# Side-chain preferences of a nanobody against a putative bacterial endonuclease

Target, a putative bacterial endonuclease or one domain of it: MNATFYILYSNDADKYYIGHTTEPIKERLRKHLSNHDGFTAKYKDWTIIYTEEYATKELAYQRERQVKAWKSRKKIARFFFYF

Starting nanobody: QVQLVESGGGLVQAGGSLRLSCAASGITFSPLFLAWYRQDPGKQRALVARIFTNGTTRYDDSVKGRFTISRDNAKNTVHLQMNSLKPEDTAVYYCNALSLPLGGEYWGQGTQVTVSS

Co-folded model of the target and the binder:
């Protein structure tokens, strides 16, 4: 089972979304854009700016947690993480 | 080791143009997030422009319409075209690169831009 770690960016929001999925990434993006009540629902200009492929969902989720921890410690924060 | 080298700074009259370049050695730019920052005396570095691997760009409001960031992955370079320069654009400009695979952030040594009236 393959999984994708991904980052979305909205220029209108100047914000990033960090996640993982076992779905094809284009379908996951379509779901983000199509009318969810989540973090991404307010803006419609989300694009995929980065992906990494993993053999399992668990590995992709570990990567998501790692990158989110960079935000929590403000490591490289001025570049990525003014969410 | 990774090295970023800026060039293209200098002294220019207000209303003029400069093109900054940043070349990398020891790392390939294509998977990296790239940016230009500026630093005024006594202040922290501030974002001027950012470009992602997919070509999406972001600009500080003060430079929108005047500055353009671009990347040339084949030449391993990033550029900042600075048009309609104003005295308030005077600063040291830094190239910045972020590697998500490696978790590293890299900076050049900076290039001075001075805009005279």
């Amino acid at each position: 089972m393959n999984a994708t770690f991904y980052i979305l960016y909205s220029n209108d929001a100047d914000k990033y979304y960090i996640g993982h999925t076992t779905e094809p990434i284009k379908e996951r993006l379509r779901k983000h854009l199509s009318n969810h009540d989540g973090f991404t629902a307010k803006y419609k200009d989300w694009t995929i700016i980065y992906t990494e492929e993993y053999a399992t969902k668990e590995l992709a989720y570990q990567r998501e947690r790692q990158v989110k921890a960079w935000k929590s410690r403000k490591k490289i924060a001025r570049f990525f993480f003014y969410f | 080791q990774v090295q970023l080298v800026e060039s293209g700074g200098g002294l220019v009259q207000a209303g003029g143009s400069l093109r900054l370049s940043c070349a990398a050695s020891g790392i390939t730019f294509s998977p990296l997030f790239l940016a230009w920052y500026r630093q005024d005396p006594g202040k922290q570095r501030a974002l001027v422009a950012r470009i992602f691997t997919n070509g999406t760009t972001r600009y500080d409001d003060s430079v929108k319409g005047r500055f353009t960031i671009s990347r040339d992955n084949a030449k391993n370079t990033v550029h900042l075209q600075m048009n309609s320069l104003k005295p308030e654009d005077t600063a040291v400009y830094y190239c910045n690169a972020l590697s998500l695979p490696l978790g590293g952030e890299y900076w050049g040594q900076g290039t001075q831009v001075t805009v005279s009236s």

The site spans the target's strands, which present Y9, D14, Y16, I49 and Y50, and a helical region bearing R63, V67 and W70. Of the nanobody's three binding loops, CDR2 lies along the strands, CDR1 meets target I49 and Y50, and CDR3 reaches the helices. Numbering is sequential along each chain and follows no antibody scheme.

All structures and outcomes are computed, with nothing measured in the laboratory. Every mutation is in the nanobody, and each round is built on and compared with the working design, the best so far.

## 1. R50S

The CDR2 mutation R50S is predicted to be strongly deleterious. Arginine forms a salt bridge with target D14 and a hydrogen bond to the backbone of target F79. Serine, short and uncharged, can probably replace neither, although the variant cannot be placed reliably on the target.

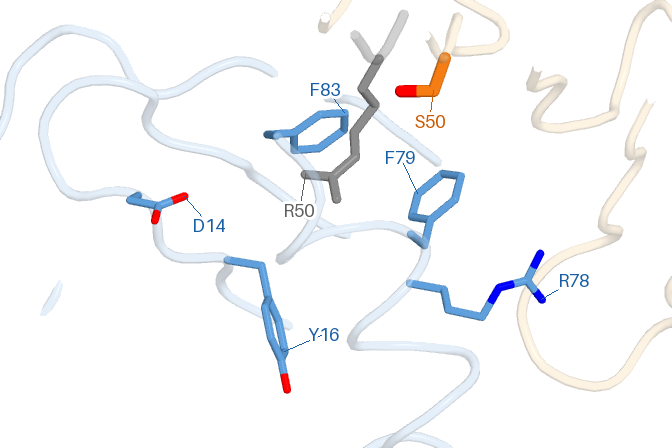
R50S beside target D14, Y16 and F79, with the old side chain in gray, the new one in orange and target residues in blue. Each close-up shows one of several predicted models, with close polar atoms joined by dashes; a bond that most other predictions lack is treated as absent in the text.

## 2. F52G and L100I

With F52G in CDR2 and L100I in CDR3, predicted affinity decreases. F52 originally rests against target Y9, Y16 and I49, and L100 against target Y50, V67, W70 and F80. Losing an entire aromatic ring is a plausible cost, but the new binding geometry is uncertain and this round cannot separate the two mutations.

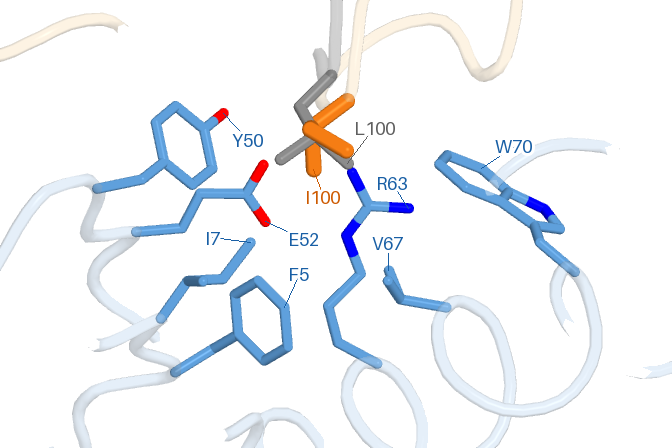
L100I among target I7, Y50, V67 and W70.

## 3. L100P

L100P underperforms the starting design in silico by a wide margin. Besides its nonpolar packing, leucine makes a backbone hydrogen bond to target R63. Proline restricts the backbone and lacks an amide hydrogen, so it may distort CDR3, though no dependable model of the complex emerges to show this.

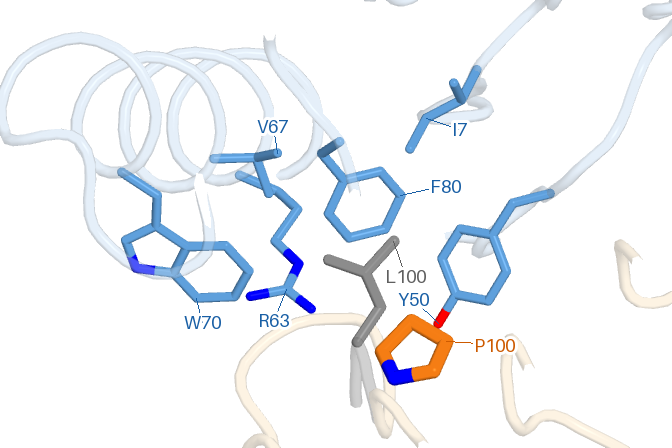
L100P superimposed on the earlier pose, near target Y50, R63 and W70.

## 4. F52E and T56S

Combining F52E and T56S in CDR2 is expected to give a much weaker binder. Both original residues touch target Y9, and the variant's placement is unresolved. Glutamate would bring a charge to the largely nonpolar patch of target Y9, Y16 and I49, while serine lacks threonine's methyl group. Either could contribute.

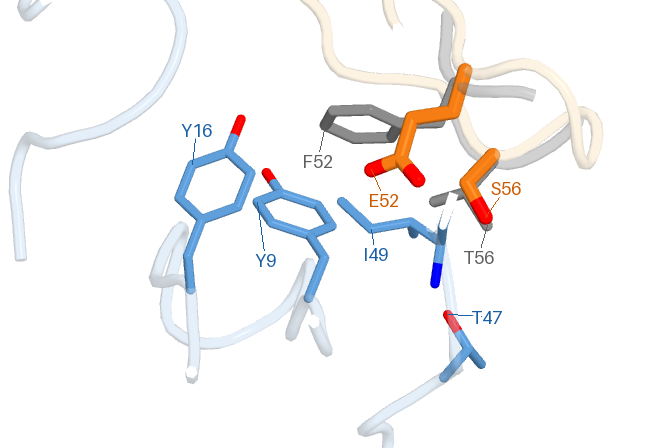
F52E and T56S laid over the earlier pose, with target Y9, Y16 and I49.

## 5. G103L

G103L, in CDR3, increases predicted affinity. Glycine only grazes target W70, whereas leucine lies against target Q66 and W70 and hydrogen-bonds to the latter through its backbone. The nanobody shifts: L98 gains target W70 and loses F80, L100 leaves W70, and N54 loses its hydrogen bond to target T47. Covering the helical surface apparently outweighs these losses, and G103L enters the working design.

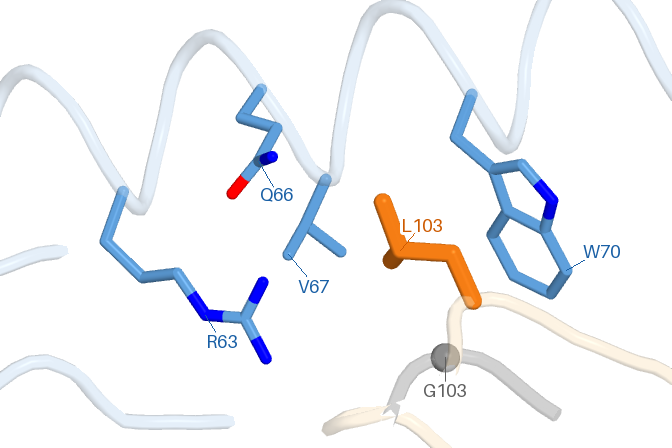
G103L facing target Q66, V67 and W70.

## 6. L98S and L103M

The CDR3 pair L98S and L103M is predicted to be highly deleterious. Both leucines contact target W70 in the working design. A small polar serine and a more flexible methionine may cover that ring poorly, but the variant has no trustworthy pose and neither mutation is tested alone.

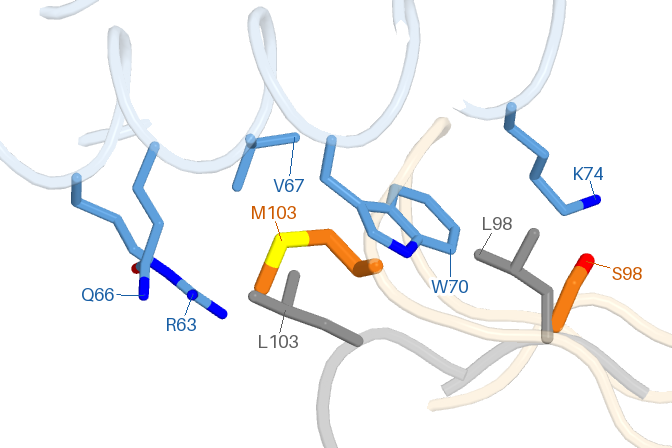
L98S and L103M overlaid on the earlier pose, near target Q66, W70 and K74.

## 7. L100I

On its own, L100I outperforms the working design in silico. Isoleucine keeps leucine's contact with target Y50 and its backbone hydrogen bond to R63, while adding target I7 and W70. Nanobody F33 also regains target I49 and Y50, and T53 its bond to the I49 backbone, although nanobody L32 leaves Y50.

Branching closer to the backbone seems to suit this hydrophobic patch, and L100I is carried forward. The result points to F52G as the liability in round 2, with the caveat that position 103 was then glycine.

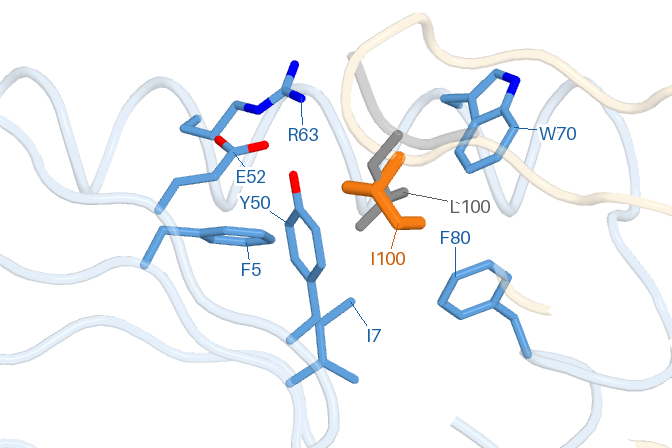
L100I surrounded by target I7, Y50, R63 and W70.

## 8. R50N and L103V

When R50N accompanies L103V, predicted affinity decreases sharply. Asparagine touches target F79 but gives up arginine's salt bridge to D14 and its hydrogen bond, now to target Y16. Valine contacts target W70 and I76, losing Q66 and the backbone hydrogen bond. Nanobody R58 also loses its bonds to target N11 and its packing against D14. A new hydrogen bond from nanobody Y37 to target R78 evidently cannot offset the combined losses.

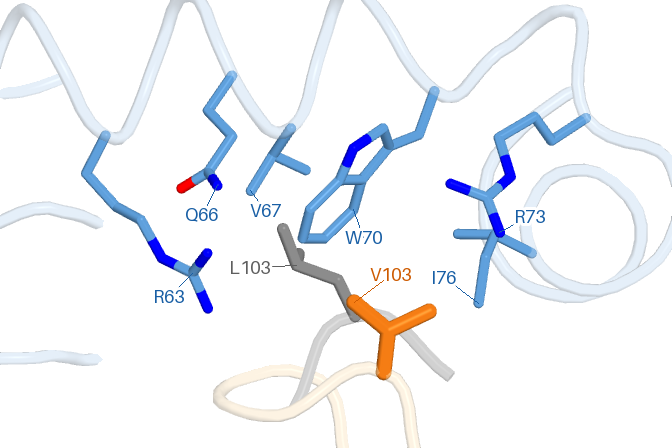
L103V with target Q66, W70 and I76.

## 9. R58K

R58K, in CDR2, is predicted to be neutral. Lysine still lies against target D14 but forfeits the salt bridge there and both hydrogen bonds to target N11, while L103 picks up target V67. These polar bonds may be worth little because water competes for them. The working design keeps R58.

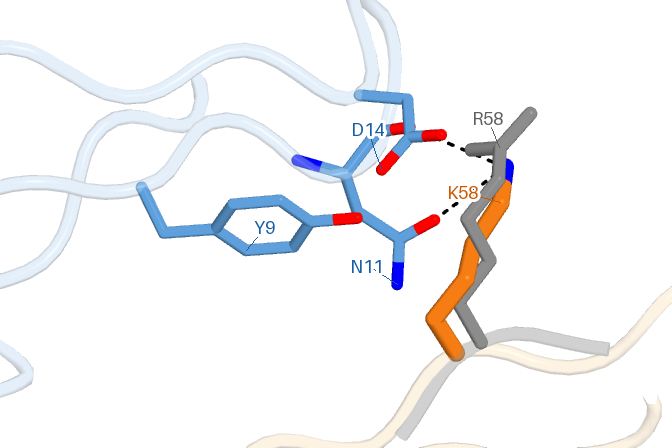
R58K next to target Y9, N11 and D14.

## 10. T57L

The neighbouring mutation T57L leaves predicted affinity essentially unchanged and is not retained. Both residues bond to target N11 through the backbone, which may explain the tolerance. Elsewhere, nanobody L32 replaces F33 against target I49 and Y50, and T53 loses its bond to I49, with no evident net cost.

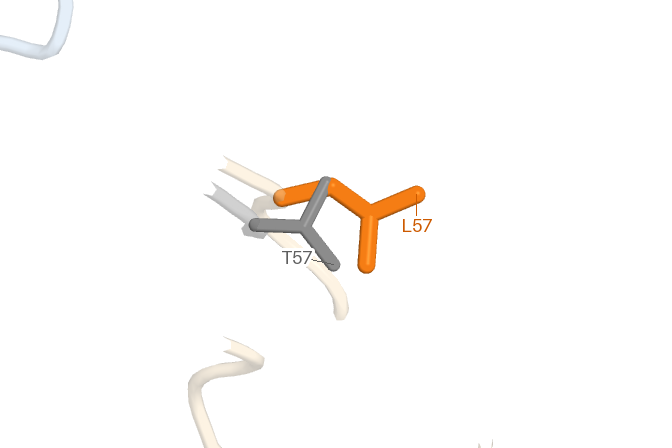
T57L, with no target residue near enough to be drawn.

## 11. R50L

The R50L variant is expected to be a weaker binder. Like asparagine in round 8, leucine meets target F79 but loses the polar links to D14 and Y16, and nanobody R58 again lets go of target N11. This single mutation suggests that nonpolar contact cannot substitute for a long, positive side chain opposite target D14.

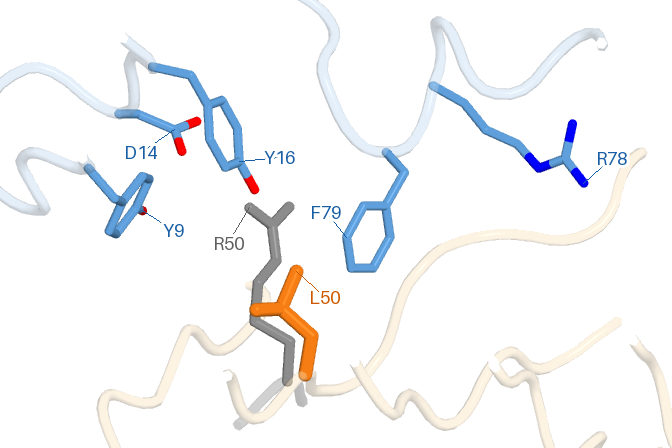
R50L near target D14, Y16 and F79.

## 12. I100V and L103R

Together, I100V and L103R markedly underperform in silico. Valine, one carbon smaller than isoleucine, holds target Y50 and the backbone bond to R63 but no longer reaches I7 or W70. Arginine loses leucine's contacts and brings its positive charge close to target R63. Reduced packing and repulsion may both play a part.

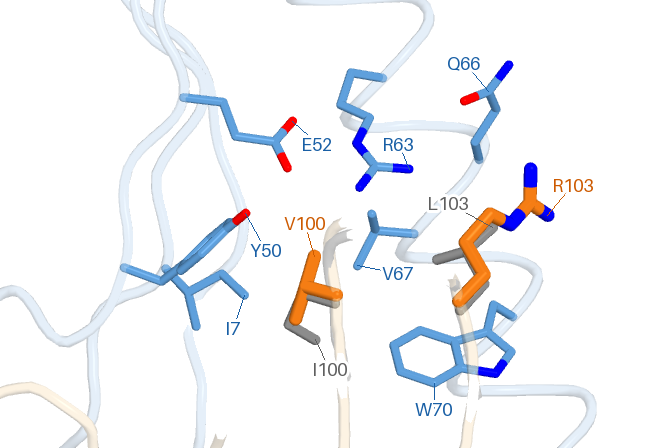
I100V and L103R with target I7, Y50, R63 and W70.

## 13. L103R

Taken alone, L103R is predicted to be deleterious. Arginine still touches target W70, but loses Q66 and the backbone hydrogen bond and sits near another positive residue, target R73. Nanobody L98 and I100 lose target W70 and I7, respectively. A cation appears ill suited to this basic surface, and the larger decline in round 12 implies that I100V adds a cost of its own.

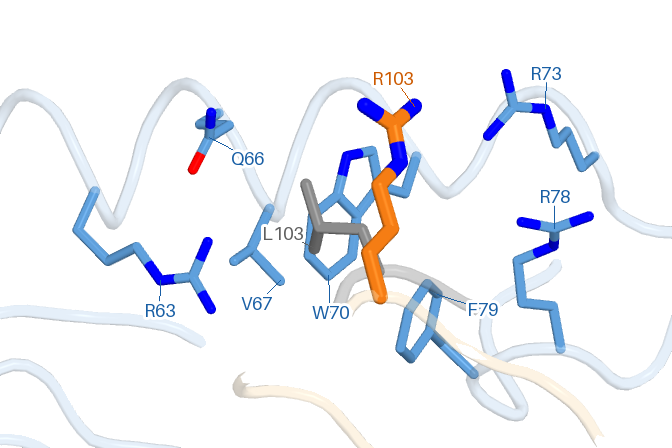
L103R among target R63, Q66, W70 and R73.

## 14. P31L

In CDR1, P31L performs on a par with the working design in silico and is not adopted. Proline and leucine each only brush target Y50, so this position seems peripheral. L103 gains target V67 while T57 loses its backbone bond to target N11.

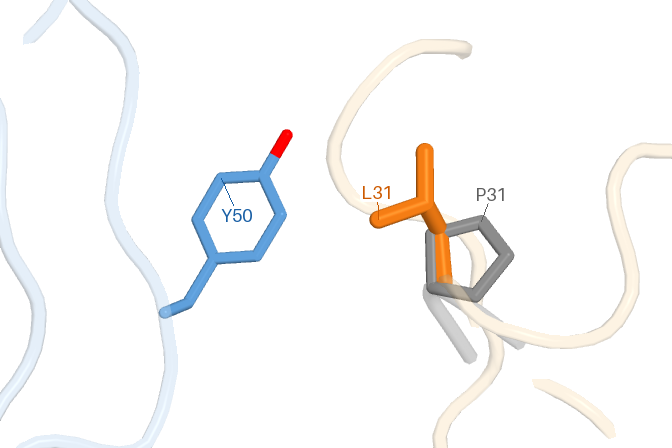
P31L beside target Y50.

## 15. N96L and L103F

Introducing N96L and L103F into CDR3 lowers predicted affinity. Position 96 makes only marginal contact, with target F79 before and F80 after. Phenylalanine spreads across target R63, Q66, V67 and W70 but lacks leucine's backbone hydrogen bond. The cost could lie in that lost bond or in replacing the polar N96.

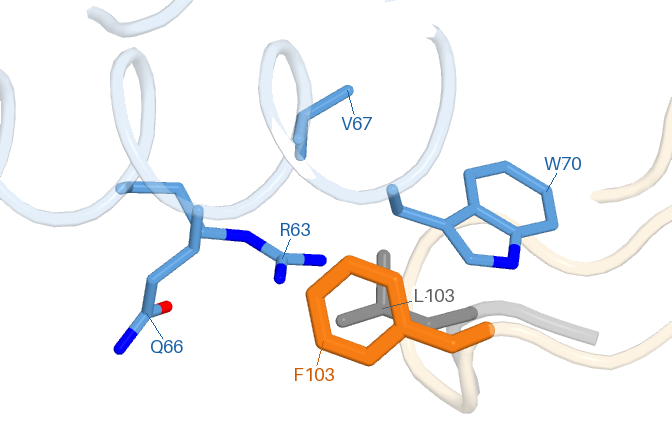
L103F against target R63, Q66, V67 and W70.

## 16. L103Y

L103Y underperforms the working design in silico. Tyrosine retains contact with target W70 but loses Q66 and the backbone hydrogen bond. Its rigid, bulky ring may prevent the loop from settling as it does with leucine, a reading also consistent with round 15.

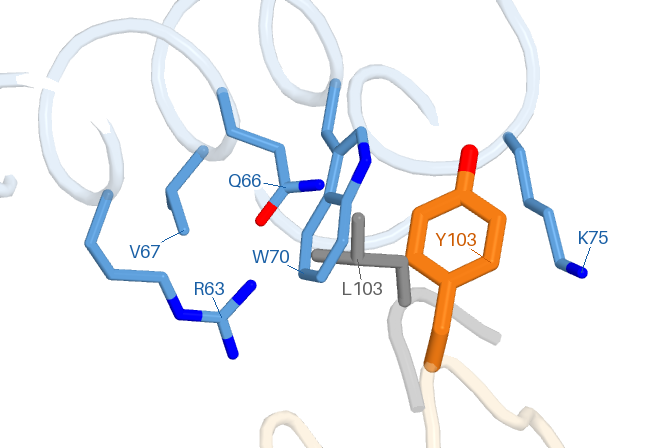
L103Y near target Q66, V67 and W70.

## 17. R58S

With R58S, predicted affinity stays about the same. Serine abandons all of arginine's interactions with target N11 and D14, instead touching and hydrogen-bonding to target Y9. That contact may compensate, but together with R58K the result suggests that arginine is dispensable here. The working design is unchanged.

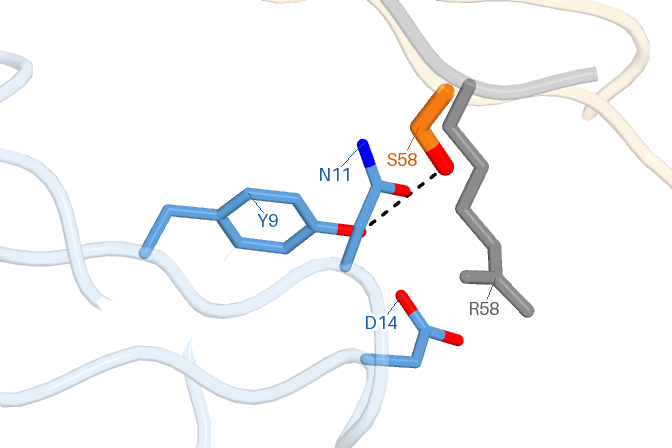
R58S with target Y9, N11 and D14.

## 18. T57V and P101K

T57V in CDR2 and P101K in CDR3 are jointly predicted to be beneficial. Valine preserves the backbone bond to target N11. Lysine trades proline's packing against target Y50 for backbone hydrogen bonds to Y50 and R63, and both I100 and L103 gain target V67. Removing proline may free the loop to fit more closely, although neither mutation is isolated. Both are carried forward.

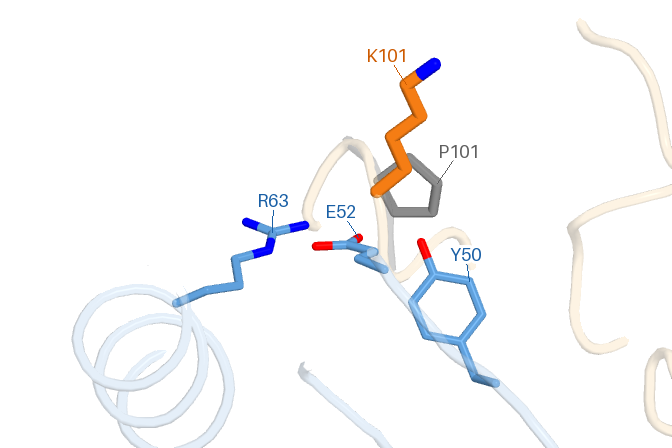
P101K beside target Y50, E52 and R63.

## The resulting design and what the target favors

The best design overall carries T57V, L100I, P101K and G103L. It is expected to be a much stronger binder than the starting nanobody, and its interface is modelled with confidence.

Final nanobody: QVQLVESGGGLVQAGGSLRLSCAASGITFSPLFLAWYRQDPGKQRALVARIFTNGTVRYDDSVKGRFTISRDNAKNTVHLQMNSLKPEDTAVYYCNALSIKLLGEYWGQGTQVTVSS

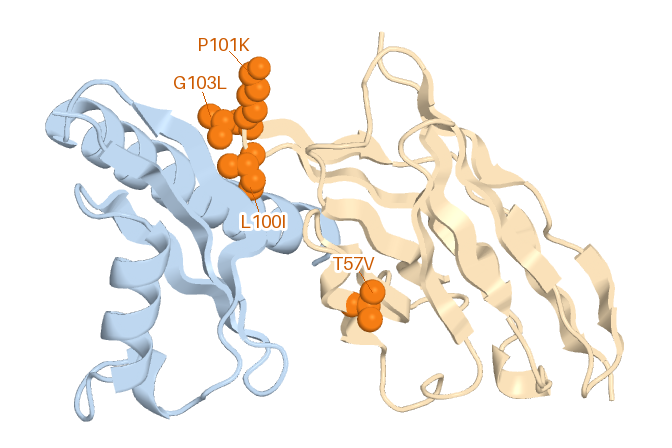
The whole final complex, with the target in pale blue, the nanobody in pale orange and side chains that differ from the start as orange spheres.

Around target W70, the predictions favor aliphatic side chains of particular shapes in CDR3. Isoleucine at 100 spans target I7, Y50, V67 and W70, while leucine at 103 covers target Q66, V67 and W70, with L98 alongside. Backbone hydrogen bonds from positions 100, 101 and 103 accompany this packing. Nanobody E105 adds salt bridges to target K74 and R78, though its contribution is untested.

Along the strands, the predictions favor arginine at nanobody position 50, opposite target D14, and probably an aromatic ring at 52, where the evidence comes only from paired mutations. Nanobody F33, T53 and N54 gather around target I49 but are never varied. Positions 31, 57 and 58 tolerate the substitutions tried.

The changes to avoid, by these predictions, are replacing R50, placing proline at 100, and putting arginine or tyrosine at 103. Paired mutations also argue, less firmly, against shrinking F52, L98 or I100.